User: The target is a DUF5675 domain-containing protein from Desulfovibrionaceae. Where does the nanobody sit on it?

Target sequence: MKKVDIIRLEKSDAGTFGVLRLDGRVQCVTLEPPERGNRVGASCIPAGTYTCRRVDSPTFGPTFEVADVPGRTAILFHQGNVVRDTHGCILLGSRFGRLGPERGVLDSRAAFREFLADCGDEQAFCFEIAE

Starting nanobody: EVQLVESGGGLVQPGGSLRLSCAASGYTLSDSFMGWYRQAPGKGREFVAAIFGSDKQVYADSVKGRFTISRDNSKNTVYLQMNSLRAEDTAVYYCAAIDLSKITRRYWGQGTQVTVSS

The predicted pose of the binder on its target:
Amino acid sequence: MKKVDIIRLEKSDAGTFGVLRLDGRVQCVTLEPPERGNRVGASCIPAGTYTCRRVDSPTFGPTFEVADVPGRTAILFHQGNVVRDTHGCILLGSRFGRLGPERGVLDSRAAFREFLADCGDEQAFCFEIAE
Amino acid sequence: EVQLVESGGGLVQPGGSLRLSCAASGYTLSDSFMGWYRQAPGKGREFVAAIFGSDKQVYADSVKGRFTISRDNSKNTVYLQMNSLRAEDTAVYYCAAIDLSKITRRYWGQGTQVTVSS
Repeated sequence: MKKVDIIRLEKSDAGTFGVLRLDGRVQCVTLEPPERGNRVGASCIPAGTYTCRRVDSPTFGPTFEVADVPGRTAILFHQGNVVRDTHGCILLGSRFGRLGPERGVLDSRAAFREFLADCGDEQAFCFEIAE
Repeated sequence: EVQLVESGGGLVQPGGSLRLSCAASGYTLSDSFMGWYRQAPGKGREFVAAIFGSDKQVYADSVKGRFTISRDNSKNTVYLQMNSLRAEDTAVYYCAAIDLSKITRRYWGQGTQVTVSS
């Protein structure tokens, strides 16, 4: 089973910025919402260990959902550049950057497609968020 | 015990350069994150740059193209070469390490002041 982890680098009102590793290799950068106590629609999810399962999102197509997040559902990996593009999900990008005045991640579509490709046929993976 | 000691800070004019060093002791961090953060007065600690065991480098948007992180494993030391410095780069710069072989622990140095002023 593949192992995916996120090492959170910075948490602020601008967002939660990190890196994603696949089997110990840095793949891309990440953006999550600011820390808001796991509040639905507003917060990044708690650090810890999860299982992610492959799902088919009506909006984003094939992706993975983070299972068993306390008080949360539909926490997905998907494309997006800035915090406004997500309500709790994990956005992937090739590098940190900005859209206008907002900090975010860039080349998100390419990074997300590459992540899915590198997961191959896996239906689930072990997922850890370190902060 | 892991210890991180920063050096190389100082006063520099806009457009100038400085090189920060962070010497690590007490644990080999070859598979760990090592990086730099900064904190200006009254602000939160901001990520600057990181280097990973594979020598993959990650930079904050505000410093990309101006700062370069590097590592010398023989000296267990991480460097931050800061070029084209601006007034907004003024901050205390902290070295950080994360030991990923254990329950996640973050280690911090004491900081070194960088002041960019005319």

Expert: The site lies mostly on strands, including target Ile7 to Glu10, Val19, Val26 and Arg95 to Arg98, and reaches Ala130 and Glu131 at the chain's end. All structures and binding outcomes here come from computation, and none is measured. Numbering runs sequentially along each chain, without an antibody scheme.

In the binder's framework, Tyr37 and Phe47 lie against target Leu9, and Asp61 forms a salt bridge with target Arg98. CDR2 covers target Val19 and Val26, while CDR3 reaches target Ile7, Arg8 and the chain's end.

User: Which way does binding move with R106K?

Expert: Sharply downward, in the prediction. Binder Arg106, in CDR3, hydrogen-bonds to the backbone of target Arg8 and rests against Glu131, whereas lysine only grazes Arg8. Binder Ile103 gains contact with target Glu128 and Ala130, and binder Thr104 loses Ala130. Lysine keeps the positive charge, so arginine's longer reach and branched guanidinium group probably matter.

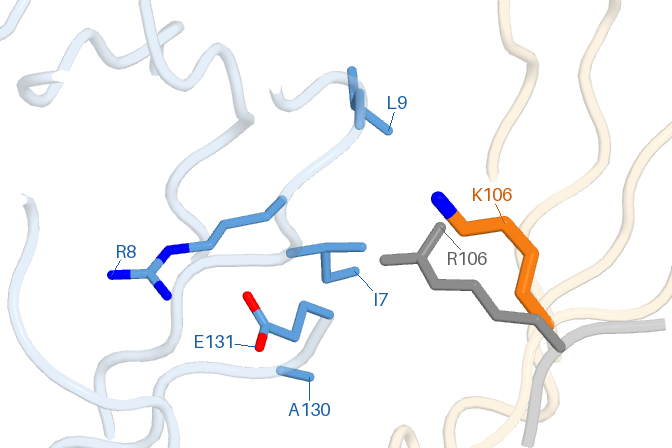
R106K beside target Arg8 and Glu131, with the old side chain gray, the new one orange and target residues blue. Here and below, any dashes link polar atoms that lie close in one sampled model; the discussion ignores those that don't recur across predictions.

User: Does S101E improve recognition of the target?

Expert: Yes, predicted recognition improves, and this variant becomes the current lead. Neither serine nor glutamate at this CDR3 position keeps a lasting contact with the target, so the contacts do not explain the gain.

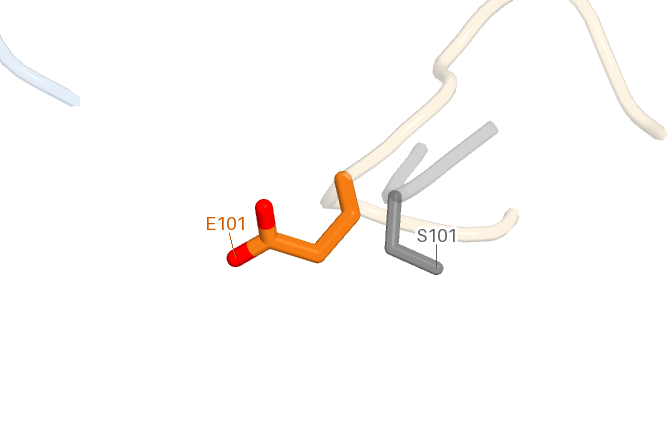
S101E, with no target residue near enough to draw.

User: How do S30R, I103L and R105K together affect binding strength?

Expert: Computed strength increases, and all three swaps join the current lead. In CDR3, Leu103 keeps isoleucine's contacts with target Asp5, Ile7 and Ala130 but drops Glu128. Binder Leu100 gains target Arg21, while binder Thr104 loses Ala130. Binder positions 30, in CDR1, and 105, in CDR3, have no stable contact before or after. The loop may settle better, but no single swap can be credited.

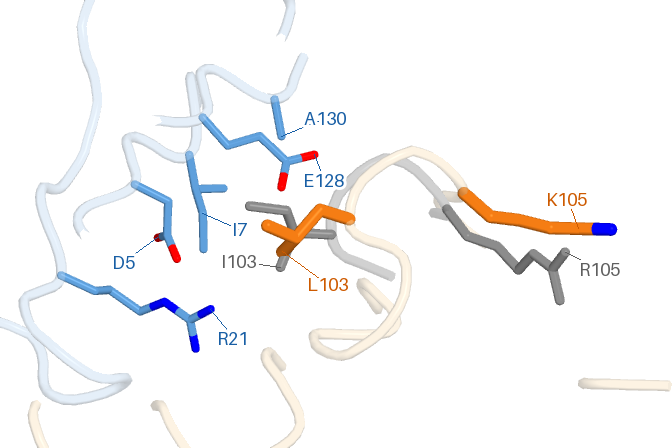
I103L and R105K with target Asp5, Ile7, Arg21, Glu128 and Ala130.

User: True or false: R106K would boost this new lead's affinity.

Expert: False; predicted affinity falls steeply. Binder Arg106 now hydrogen-bonds to the backbones of both target Arg8 and Ala130. Lysine makes neither bond and merely brushes Arg8 and Glu131, suggesting that its amino group cannot bridge these stretches of the target.

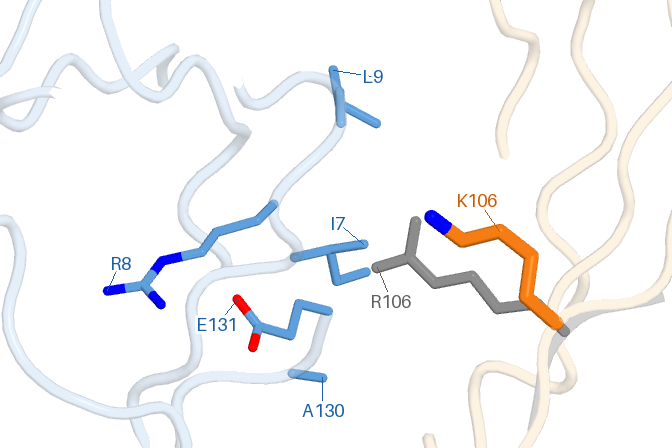
R106K near target Arg8, Ala130 and Glu131.

User: Is combining T28S, K102D and R106K deleterious?

Expert: Yes, it is predicted to bind worse than the current lead. Binder positions 28, in CDR1, and 102, in CDR3, hold no steady contact in either form. Lys106 again gives up the backbone bonds and only skims target Glu131, which makes it the likely cause.

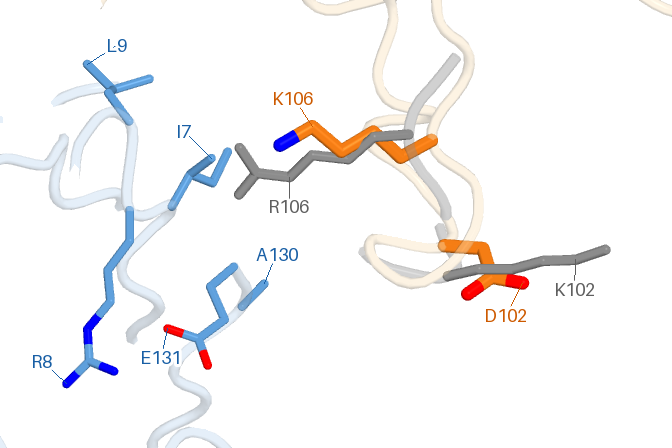
R106K and K102D with target Arg8, Ala130 and Glu131.

User: In which direction does R106S shift binding?

Expert: Modelled binding deteriorates greatly. The nanobody cannot be placed reliably, so there are no new contacts to read. Serine can form hydrogen bonds, but it is presumably too short to reach the target backbone that arginine holds.

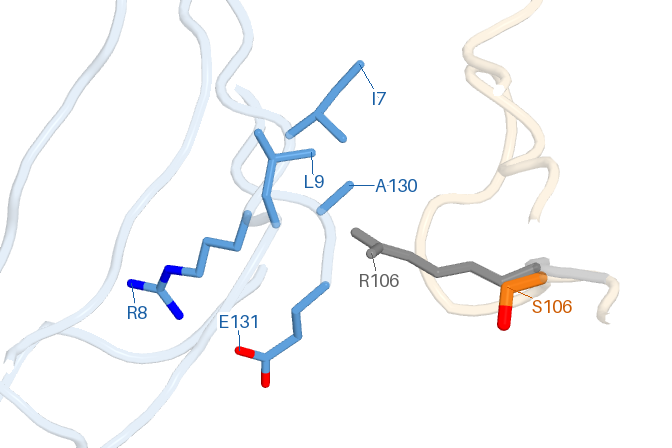
R106S laid onto the earlier design's pose, near target Arg8, Ala130 and Glu131.

User: Does K56Q give better recognition?

Expert: No, predicted recognition is far worse. Binder Lys56, in CDR2, leans on target Val26; glutamine keeps that contact and adds Arg25. Elsewhere, binder Phe47 loses its backbone hydrogen bond to target Glu10, and binder Leu100 and Leu103 lose target Arg21 and Ile7, respectively. The swap seems to disturb the wider fit, though the local contacts do not show why.

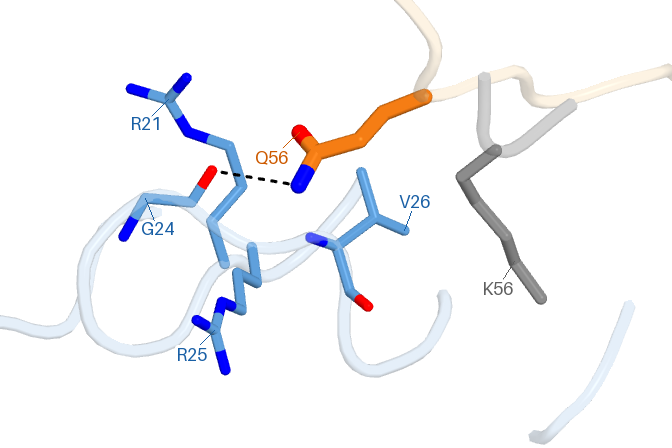
K56Q beside target Arg21, Gly24, Arg25 and Val26.

User: What is the impact of F33M, D55G and K102D on binding strength?

Expert: It is predicted to increase, and this variant becomes the current lead. In CDR1, Met33 sits against target Leu9 as phenylalanine does. Binder positions 55, in CDR2, and 102 have no persistent target contact either way. Flexible methionine might fit the leucine better, or glycine might ease the CDR2 turn, but the contacts are unchanged and no swap is isolated.

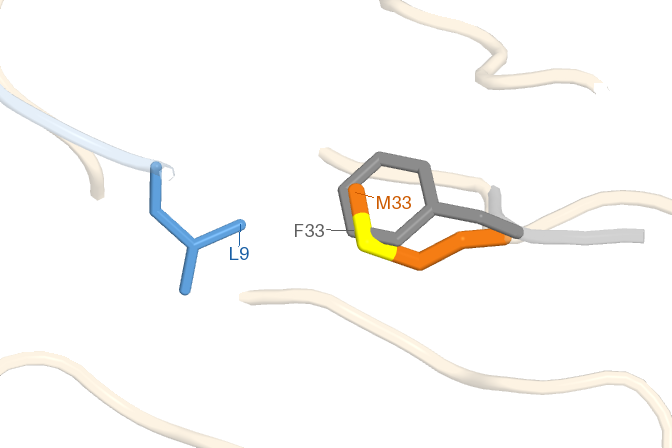
F33M beside target Leu9.

User: True or false: K56R, L103S and R106H together would raise affinity.

Expert: False; expected affinity drops a long way, and no dependable pose emerges. All three binder positions touch the target in the current lead. Serine removes the nonpolar bulk that meets target Ile7, and histidine lacks arginine's reach, but their effects cannot be separated from each other or from K56R.

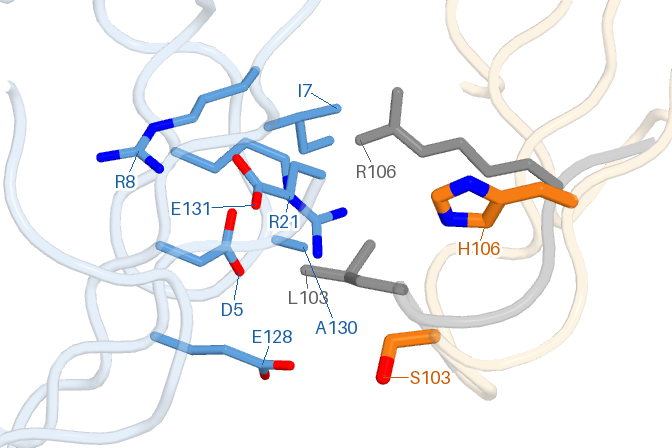
L103S and R106H laid onto the earlier design's pose, with target Asp5, Ile7, Arg8 and Ala130.

User: Is R106L harmful to binding?

Expert: Yes, severely so in the prediction, which finds no trustworthy placement. Leucine offers a nonpolar surface, but its side chain cannot donate hydrogen bonds to the backbone of target Arg8 or Ala130. Packing alone appears insufficient here.

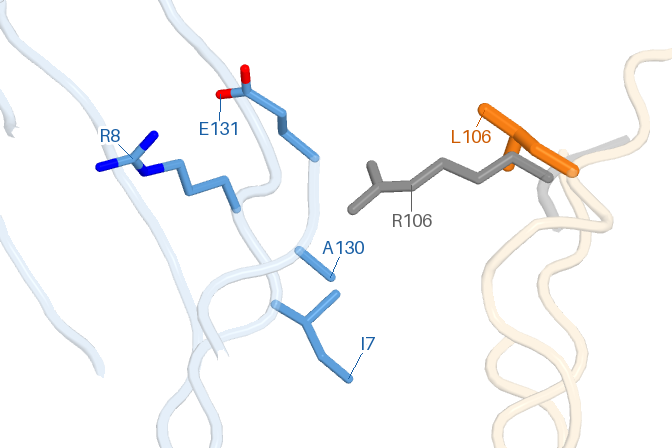
R106L laid onto the earlier design's pose, near target Arg8, Ala130 and Glu131.

User: Does binding go up or down with R106H alone?

Expert: Far down, as modelled. Binder His106 makes only glancing contact with target Glu131, and the bonds to Arg8 and Ala130 disappear. Histidine can donate a hydrogen bond, but its compact ring probably cannot span the gap.

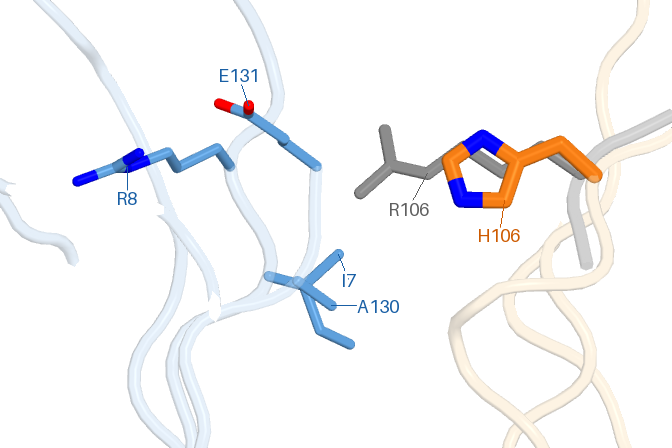
R106H with target Ile7, Arg8, Ala130 and Glu131.

User: Does R106K improve recognition now that the current lead carries Met33?

Expert: No, computed recognition worsens greatly. Lysine does find a hydrogen bond, to the backbone of target Glu131, in place of those to Arg8 and Ala130. Meanwhile, binder Tyr37 loses its packing against target Leu9, and binder Phe47 loses target Phe96. Which backbone groups are held apparently matters for how the framework sits.

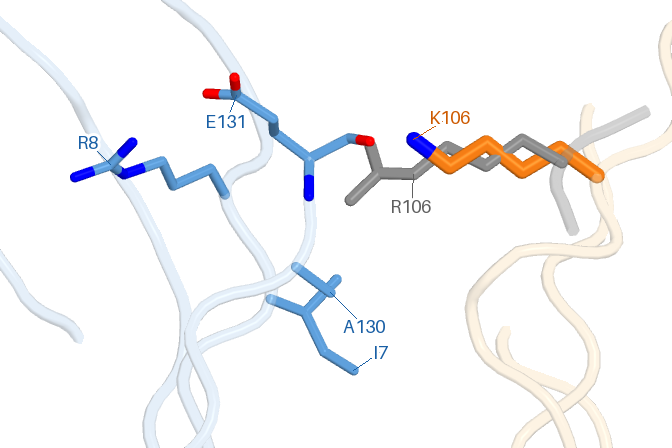
R106K with target Ile7, Arg8, Ala130 and Glu131.

User: What happens to binding strength with I98Y, E101V and R106L?

Expert: Predicted strength decreases sharply, leaving the binding arrangement uncertain. In the current lead's CDR3, Ile98 just grazes target Ile7, and Glu101 has no regular partner. R106L is very damaging alone and could account for the loss, so this says little about the other swaps.

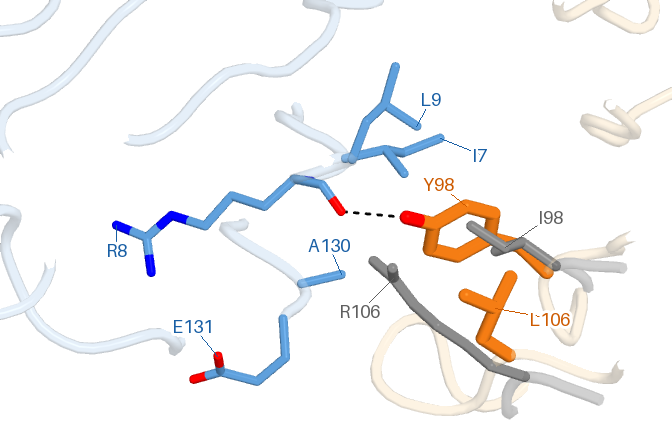
R106L and I98Y with target Ile7, Arg8, Leu9 and Ala130.

User: True or false: M33L, I98L and L103A would increase affinity.

Expert: False; modelled affinity is much lower. Binder Leu33 only brushes target Ile7 and Leu9, where methionine packs against Leu9, and binder position 98 stays marginal. Binder Ala103 keeps target Ala130 but loses Asp5 and Ile7, and binder Arg106 loses its bond to the Ala130 backbone. Thinner packing plausibly loosens the interface, though the blame cannot be divided among the swaps.

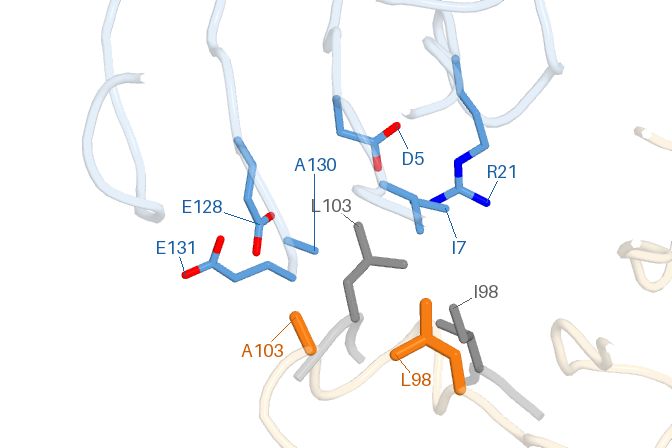
L103A and I98L with target Asp5, Ile7, Arg21 and Ala130.

User: Is the variant with V58S, Y59H and L100F deleterious?

Expert: Yes, it is predicted to be strongly deleterious, with no reliable pose. In the current lead's CDR2, Val58 nestles against target Val19 and Phe96, and Tyr59 lightly touches Phe96. Binder Leu100 meets target Arg21. Serine would suit the nonpolar patch poorly, and phenylalanine might crowd CDR3, but neither swap appears alone.

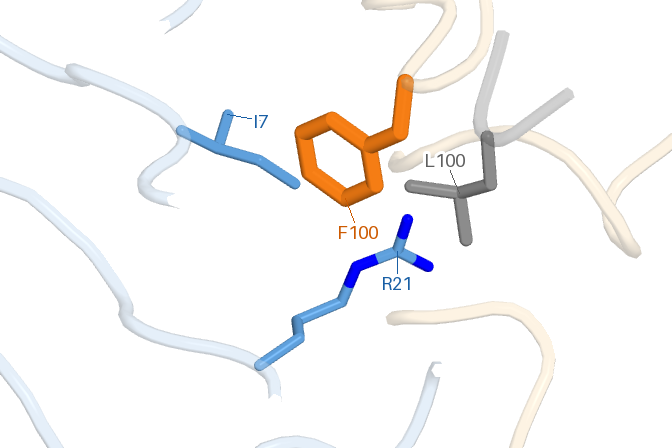
L100F laid onto the earlier design's pose, beside target Ile7 and Arg21.

User: Which way do K56R, V58I and R106I take binding?

Expert: Steeply downward, by prediction, and the nanobody's position is unresolved. The CDR2 swaps preserve the charge beside target Val26 and the nonpolar character beside Val19 and Phe96, although both add bulk. Binder Ile106 cannot make arginine's side-chain hydrogen bonds, so it is the likeliest cause, without being isolated.

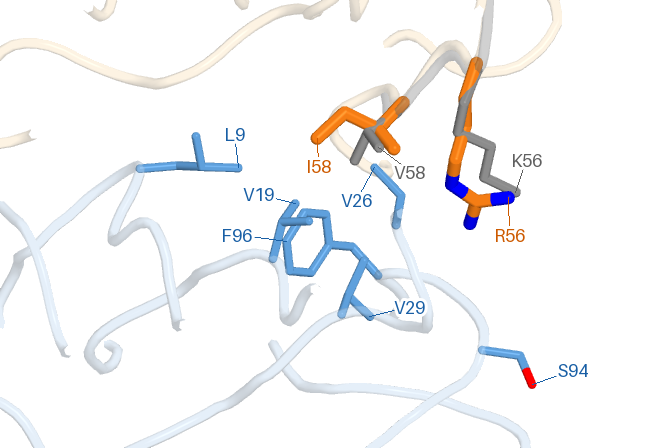
K56R and V58I laid onto the earlier design's pose, with target Val19, Val26 and Phe96.

User: Which design comes out best overall?

Expert: The current lead, carrying S30R, F33M, D55G, S101E, K102D, I103L and R105K. It is predicted to bind far better than the starting nanobody, and its interface is modelled with confidence.

Final sequence: EVQLVESGGGLVQPGGSLRLSCAASGYTLRDSMMGWYRQAPGKGREFVAAIFGSGKQVYADSVKGRFTISRDNSKNTVYLQMNSLRAEDTAVYYCAAIDLEDLTKRYWGQGTQVTVSS

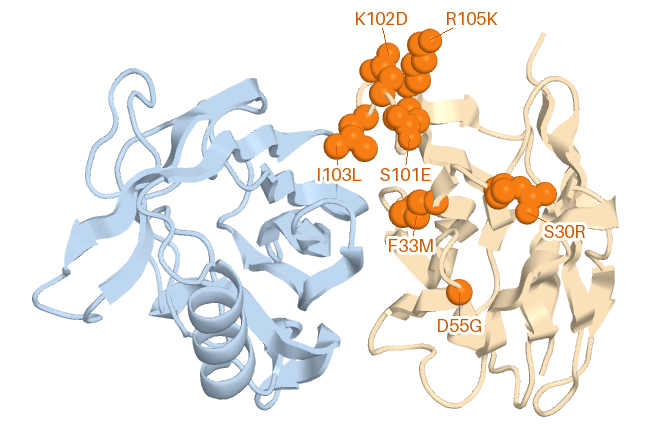
The whole final complex, with the target pale blue, the binder pale orange and side chains that differ from the start as orange spheres.

User: What does this target want from a binder?

Expert: Most clearly, the predictions favor arginine at binder position 106, bridging the backbones of target Arg8 and Ala130. Lysine, histidine, serine and leucine each fare far worse there.

They also favor broad nonpolar coverage of the strands. Binder Met33, Tyr37 and Phe47 surround target Leu9, and binder Phe52 and Val58 together cover target Val19, Val26 and Phe96. Binder Leu100 meets target Arg21, and binder Leu103 spans target Asp5, Ile7 and Ala130. The best design also retains hydrogen bonds from binder Tyr37 and Phe47 to target Leu9 and Glu10, and the salt bridge from binder Asp61 to target Arg98, although no swap probes those binder positions.

The predictions argue for lysine over glutamine at binder position 56 and, less certainly because those swaps come in groups, against shrinking Leu103 or making Val58 polar. The favored variants preserve the core contacts, with hydrophobic exchanges at the interface or changes at loop positions that have no steady contact with the target.